The starting design was a nanobody that sat with all three CDR loops and two framework residues against the strands and loops of its target, a halobacterial output domain-containing protein from the Rhizobium/Agrobacterium group. All structures and binding effects described here were computed, not measured.

Target: MINPREQVISCFNERGSVVTIIKAMRKPDPDAVDEAPLTVIYYTVDGYLVELLPDGNFEIVLTREKLTRAK

Starting nanobody: QVQLVESGGGLVQAGGSLRLSCTASGRTSSVFRMAWFRQAPGKEREFLATVDIDLGTTYYMDSVKGRFTISRDKGKNTVYLQMDSLKPEDTAVYYCTALSLARTFNRYWGQGTQVTVSS

The two are predicted to dock like this:
């Protein structure tokens, strides 16, 4: 089932191994600051935060490992 | 702060089934995704499956797809791992994780539950 708030993206790390990430659109946490906007976040399926880079590729925030979109 | 408690581990014969549970407590309103990992002795921790708490969408690693099923009980902040057709190589400590997003992105871990599959 395709959900417009979630997209699965296949990437390769610098060693050529597959790293699967999720693009998600999340509602603000009801217990958080009221003005918090709906956000787009990226993270690996095993739970590491990912940043979208200006060139359209990605980076794992914690390790700075680069991820290249496979398709 | 989010706390995770796993249960349901134990000893089971090869070919058997086991159902693990994990319940989140504390500041759970920001929890949006939960997952299962495992770690066998002498091996690196291995991601198995994840479920989005709100959407119910799942993702499985190929090694467990078709044998393991992750599900959730949204009302109780509980996820399950139904493990069928168990093999000795499934022997490991199984860990539950949760992802939360409030002002910051956080990842929480349970203490783990032992699963032993005998031949």
């Amino acid at each position: 089932m395709i959900n417009p708030r979630e997209q699965v993206i296949s990437c390769f790390n610098e060693r050529g191994s597959v790293v699967t990430i999720i693009k998600a659109m999340r509602k603000p946490d009801p217990d958080a600051v009221d003005e918090a906007p709906l956000t787009v976040i990226y993270y690996t399926v095993d739970g590491y935060l990912v940043e979208l880079l200006p060139d359209g590729n990605f980076e794992i925030v914690l390790t700075r490992e680069k991820l290249t979109r496979a398709k | 702060q989010v706390q995770l408690v796993e249960s349901g581990g134990g000893l089971v014969q090869a070919g058997g089934s086991l159902r693990l549970s994990c319940t989140a407590s504390g500041r759970t309103s920001s929890v949006f995704r939960m997952a299962w990992f495992r770690q066998a002795p002498g091996k690196e921790r291995e991601f198995l499956a994840t479920v989005d708490i709100d959407l119910g969408t799942t993702y499985y690693m190929d090694s467990v797809k078709g044998r393991f099923t992750i599900s959730r009980d949204k009302g109780k902040n509980t996820v399950y791992l139904q493990m069928d057709s168990l093999k000795p190589e499934d022997t490991a400590v199984y860990y539950c994780t949760a992802l939360s997003l409030a002002r910051t992105f956080n990842r929480y871990w349970g203490q783990g539950t032992q699963v032993t599959v005998s031949s």

Numbering is sequential along each chain and follows no antibody scheme. The binder's CDR3 covered target I41, Y43, G47 and L49, while CDR1 and CDR2 formed salt bridges with target E6 and R26. Framework residues F37 and F47 lay against target D46. This design was the first reference, and each reference stood until a variant surpassed it.

The first design combined Y59->S and F105->I. Y59 had hydrogen-bonded to target T20 and touched V45, and F105 had covered target I41, Y43, G47 and L49. With both mutations, predicted binding was far down against the reference. No reliable pose emerged, and the loss of either aromatic ring may have been responsible.

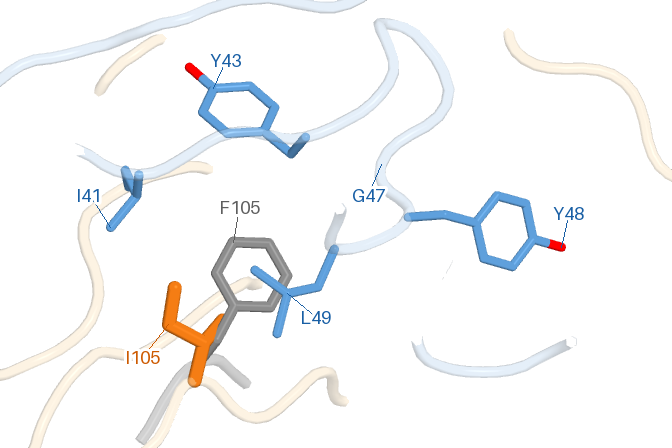
F105->I is shown with the old side chain gray, the new one orange, and target I41, Y43, G47, Y48 and L49 blue. Each close-up shows one of several predicted models, with close polar atoms joined by dashes; the text goes by what most predictions agree on, which may be fewer bonds.

L101->Y replaced a CDR3 leucine resting on target I41. The variant's predicted affinity stayed about level with the reference. Tyrosine kept that contact, reached target P28 and hydrogen-bonded to T39, apparently without net benefit, so leucine stayed.

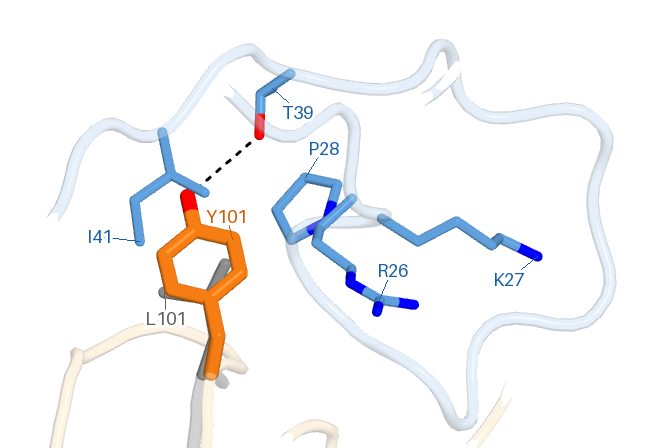
L101->Y is shown with target P28, T39 and I41.

T57->Y and R103->L changed a CDR2 threonine hydrogen-bonded to target E6 and a CDR3 arginine with no steady partner. They rendered the modelled binder less potent. Y57 lay against target N3 instead, L103 found no lasting contact, and binder Y59 lost its bond to target T20. The ring may have been too bulky, though neither mutation was tested alone.

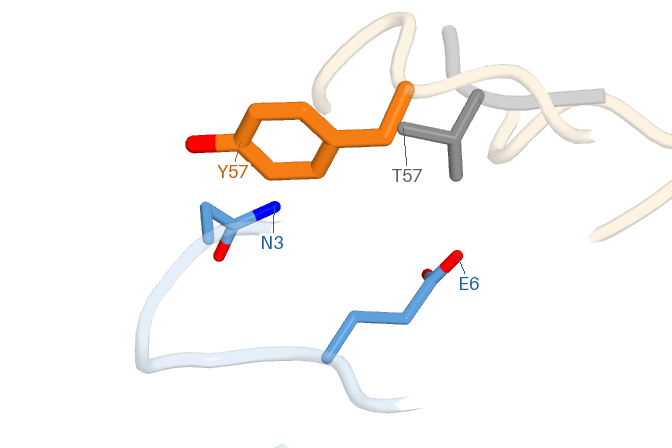
T57->Y is shown with target N3 and E6.

R107->K altered a CDR3 arginine that hydrogen-bonded to the target's D46 backbone and Y48. Computed affinity increased, and the variant became the reference. Lysine kept the backbone bond but gave up Y48, while binder L55 settled against target R5. These contacts did not clearly explain the gain.

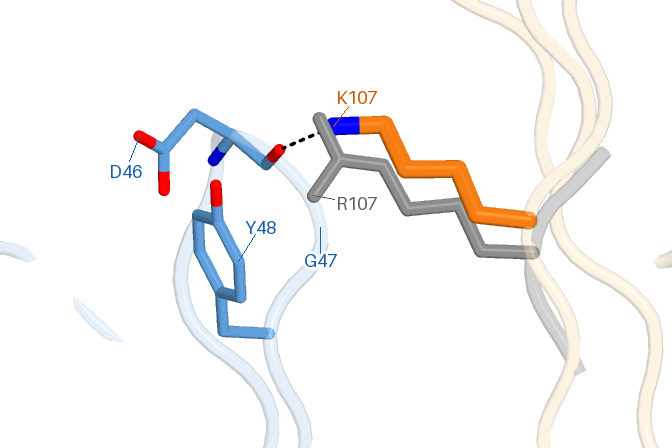
R107->K is shown with target D46, G47 and Y48.

F105->R put a charge where the CDR3 ring had covered target I41, Y43 and G47 through L49. The variant was predicted to bind far worse and could not be placed with confidence. This largely nonpolar patch probably offered little to repay the burial of a charge.

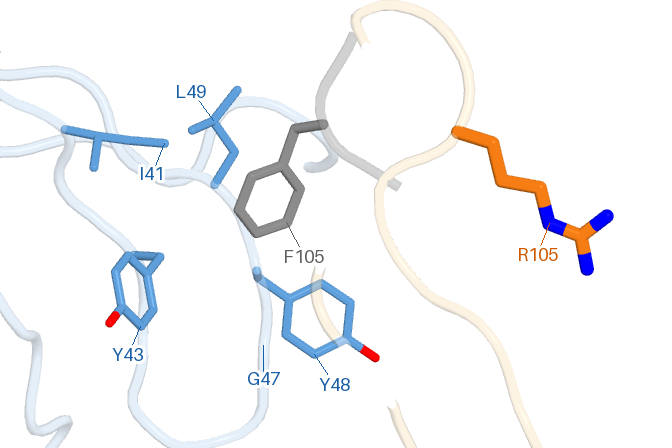
F105->R is overlaid on the earlier design's pose beside target I41, Y43, G47, Y48 and L49.

L55->Y exchanged a CDR2 leucine that leaned on target R5. Carrying it, the modelled complex appeared about as stable as the reference. Tyrosine touched target N3 and hydrogen-bonded to R5, seemingly an even trade, and was not kept.

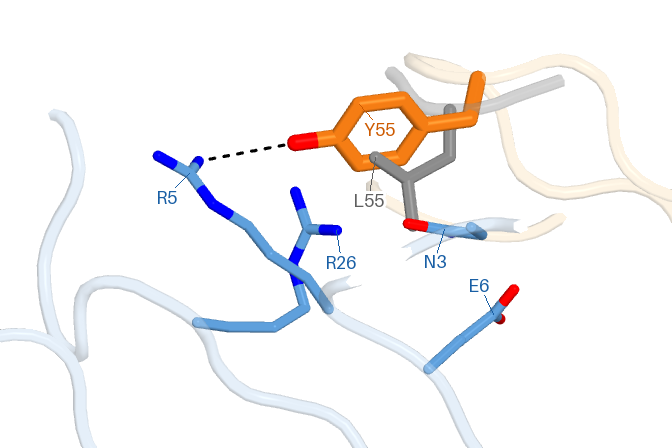
L55->Y is shown with target N3 and R5.

L55->W replaced the same leucine beside target R5. Predicted binding went up, making this the reference. Tryptophan spread over target M1, N3 and P4 and hydrogen-bonded to N3, while binder R103 gained a backbone bond to target P28 and a salt bridge to D29. The broader ring may have covered the target's N-terminus better than leucine or tyrosine.

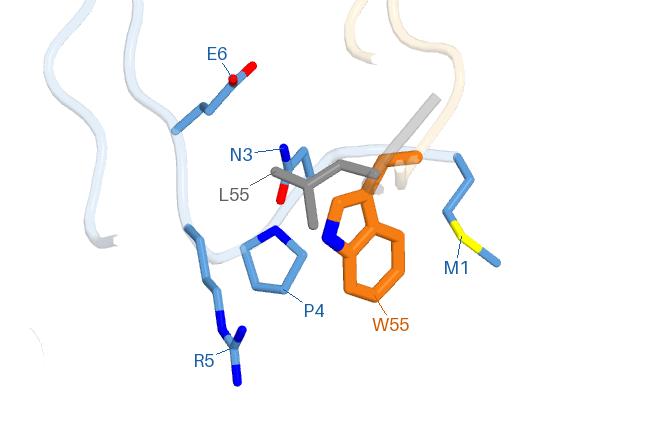
L55->W is shown with target M1, N3, P4 and R5.

L99->D placed a carboxylate where a CDR3 leucine had rested on target Y43 and G47. The variant's expected affinity sank below the reference. Aspartate only grazed G47, and binder R33 lost its bonds to target E6 and Y43. A short, charged group was probably a poor cover for the tyrosine ring.

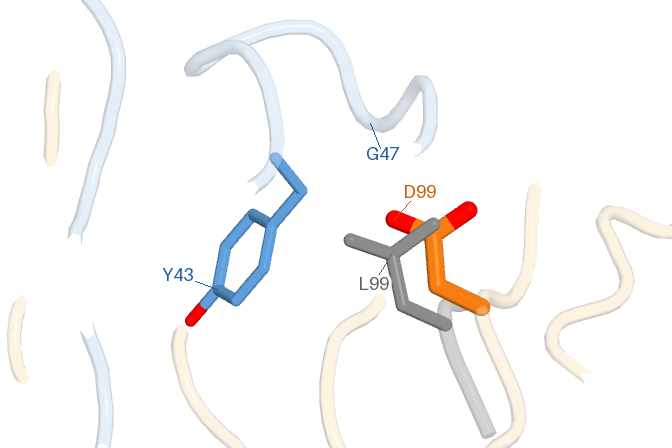
L99->D is shown with target Y43 and G47.

S30->I in CDR1 came with T57->S in CDR2. S30 had only brushed target P30, and T57 by then only skimmed target M1, N3 and E6. The pair rendered the binder more potent in the predictions and entered the reference. I30 nestled against P30, S57 hydrogen-bonded to E6, and binder D52 regained its salt bridge to target R26. Either the added nonpolar contact or the restored polar bonds could have helped.

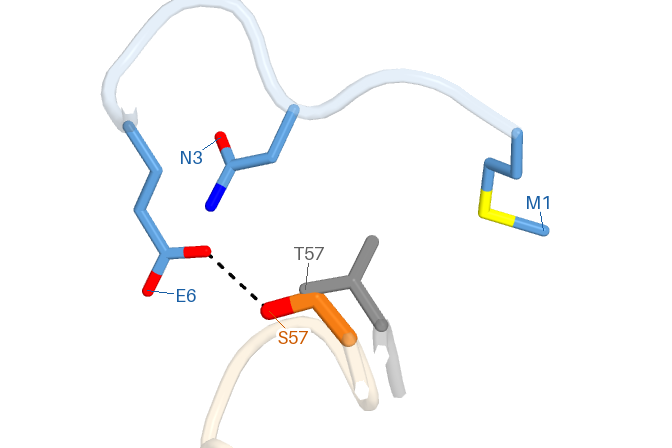
T57->S is shown with target M1, N3 and E6.

R27->N changed a CDR1 arginine paired with target D29 and D31. Computed affinity decreased relative to the reference. Asparagine held no steady contact, and binder S29 lost its bond to target D31, suggesting that this acidic loop needed a long, positive partner.

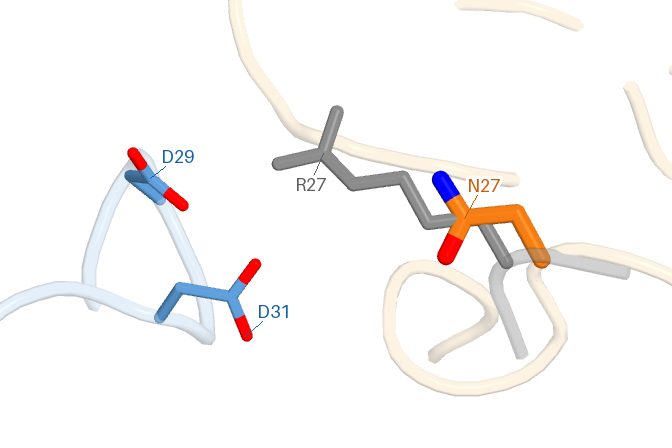
R27->N is shown with target D29 and D31.

K107->L replaced the lysine that bonded to the target's D46 backbone and touched G47. The variant was predicted to bind worse. Leucine scarcely reached either residue and, unlike lysine or arginine, had no side-chain hydrogen-bond donor, which probably accounted for the loss.

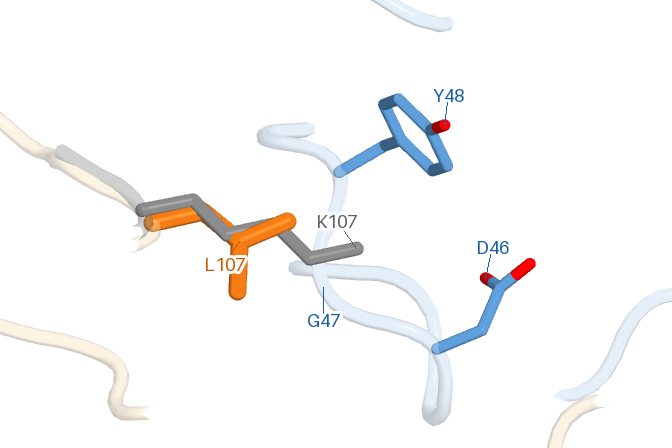
K107->L is shown with target D46, G47 and Y48.

D54->H exchanged a CDR2 aspartate salt-bridged to target R26. With this mutation, the modelled complex appeared less stable than the reference. Histidine made only glancing contact with R26, presumably because a mostly neutral ring could not replace the charge pair.

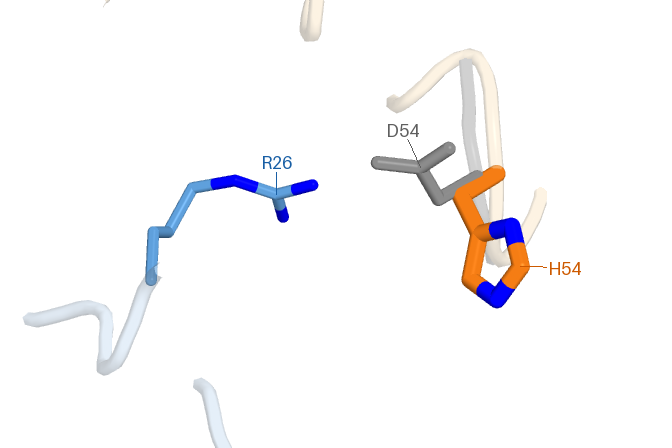
D54->H is shown with target R26.

A102->M lengthened a CDR3 residue at the fringe of target P28, D29 and P30. Predicted binding was down against the reference. Methionine lay against D29, but binder R103 lost its backbone bond to target P28. The extra bulk may have nudged the two loops apart.

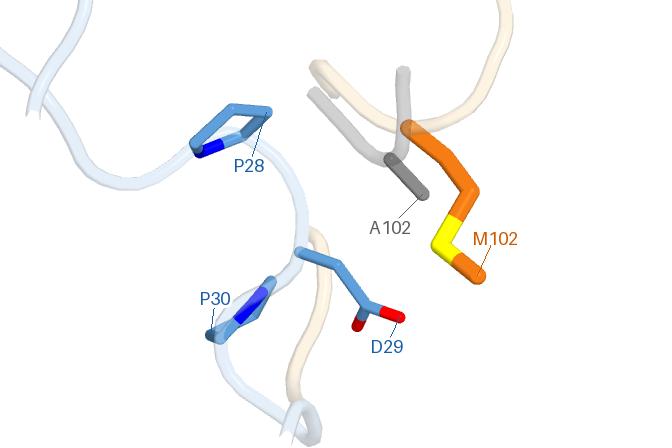
A102->M is shown with target P28, D29 and P30.

F32->M replaced a CDR1 ring seated among target R26, I41 and Y43. The variant's computed affinity fell below the reference. Methionine kept R26 and Y43 and added a backbone hydrogen bond to R26, but no longer reached I41. A flat, rigid ring probably filled this site better than a flexible chain.

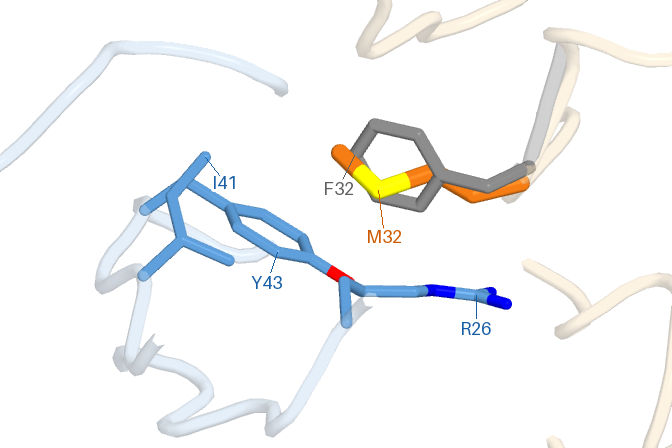
F32->M is shown with target R26, I41 and Y43.

D52->N neutralized a CDR2 aspartate that paired with target R26 but sat near the like-charged E6. It rendered the modelled binder less potent. Asparagine hydrogen-bonded to E6 and gave up the salt bridge, suggesting that the attraction had outweighed the repulsion.

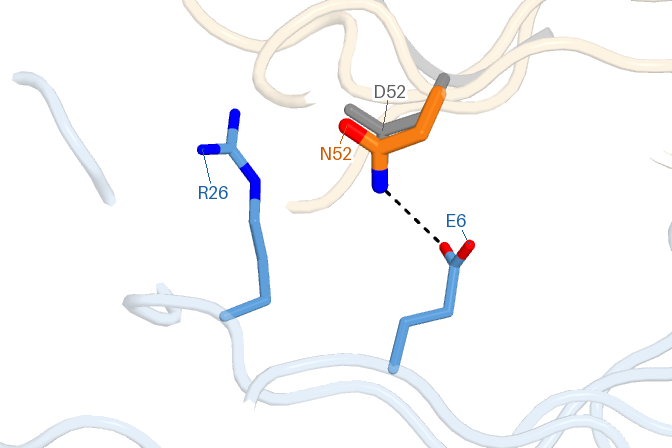
D52->N is shown with target E6 and R26.

R33->H in CDR1 accompanied Y59->I in CDR2. R33 had formed a salt bridge with target E6 and a hydrogen bond with Y43, while Y59 had engaged target T20 and V45. Predicted affinity decreased sharply. H33 hydrogen-bonded to E6 and Y43 without the salt bridge, and I59 touched target I22 and V45 but left T20. Binder D52 and S57 also lost their bonds, so the polar network probably suffered broadly, though each mutation's share was unresolved.

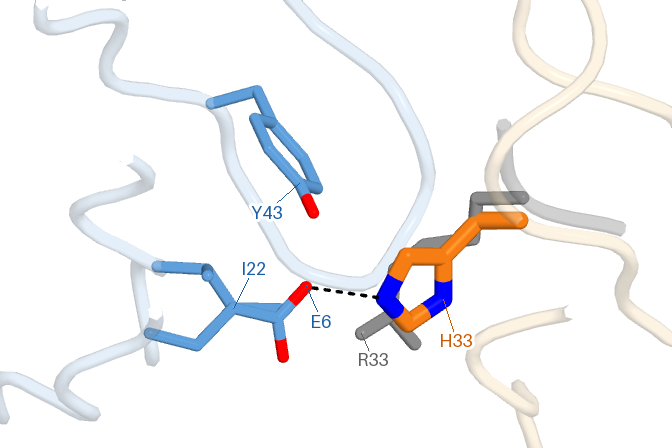
R33->H is shown with target E6, I22 and Y43.

S57->R and F105->W enlarged the serine bonded to target E6 and the ring lying on target Y43 and G47 through L49. The variant was predicted to bind worse. R57 hydrogen-bonded instead to target N3 and the P4 backbone, while W105 kept the ring's contacts and bonded to the target's G47 backbone. Binder Y59 and R103 lost their hydrogen bonds, so one or both larger residues may have shifted the fit.

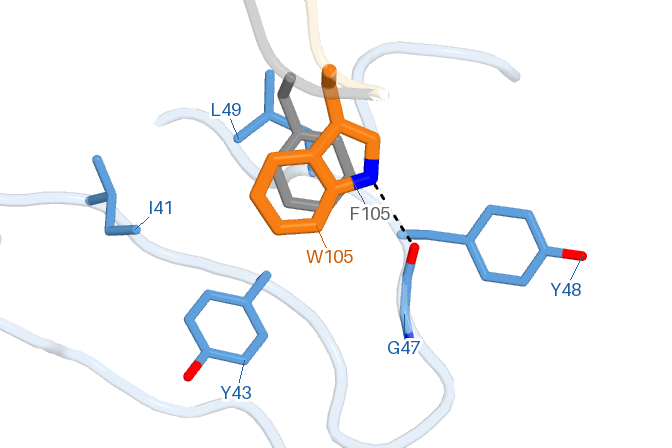
F105->W is shown with target Y43, G47, Y48 and L49.

The best design overall carried S30->I, L55->W, T57->S and R107->K. It had a confidently modelled interface and was predicted to bind far better than the start.

Final nanobody: QVQLVESGGGLVQAGGSLRLSCTASGRTSIVFRMAWFRQAPGKEREFLATVDIDWGSTYYMDSVKGRFTISRDKGKNTVYLQMDSLKPEDTAVYYCTALSLARTFNKYWGQGTQVTVSS

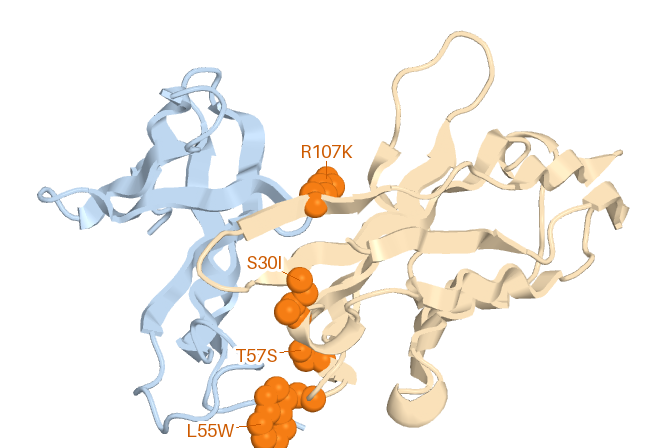
The final complex is shown with the target pale blue, the binder pale orange, and side chains that differ from the start as orange spheres.

Against this target, the predictions favored a nonpolar core bordered by matched charges. Binder F32, L99, L101 and F105 covered the target's patch around I41, Y43 and L49. Around it, binder R27 met target D29 and D31, binder R33 met target E6, and binder D52 and D54 met target R26. The predictions also favored tryptophan at binder position 55, by the target's N-terminus, and lysine at 107, donating to the target's D46 backbone. Support for binder I30, R33, S57 and Y59 came only from paired mutations.

The changes to avoid on the binder were charges at 99 or 105, loss of charge at 27, 52, 54 or 107, methionine at 32 or 102, and possibly large residues at 57. New contacts alone did not ensure better predicted binding, especially when they came at the expense of an existing salt bridge or backbone hydrogen bond.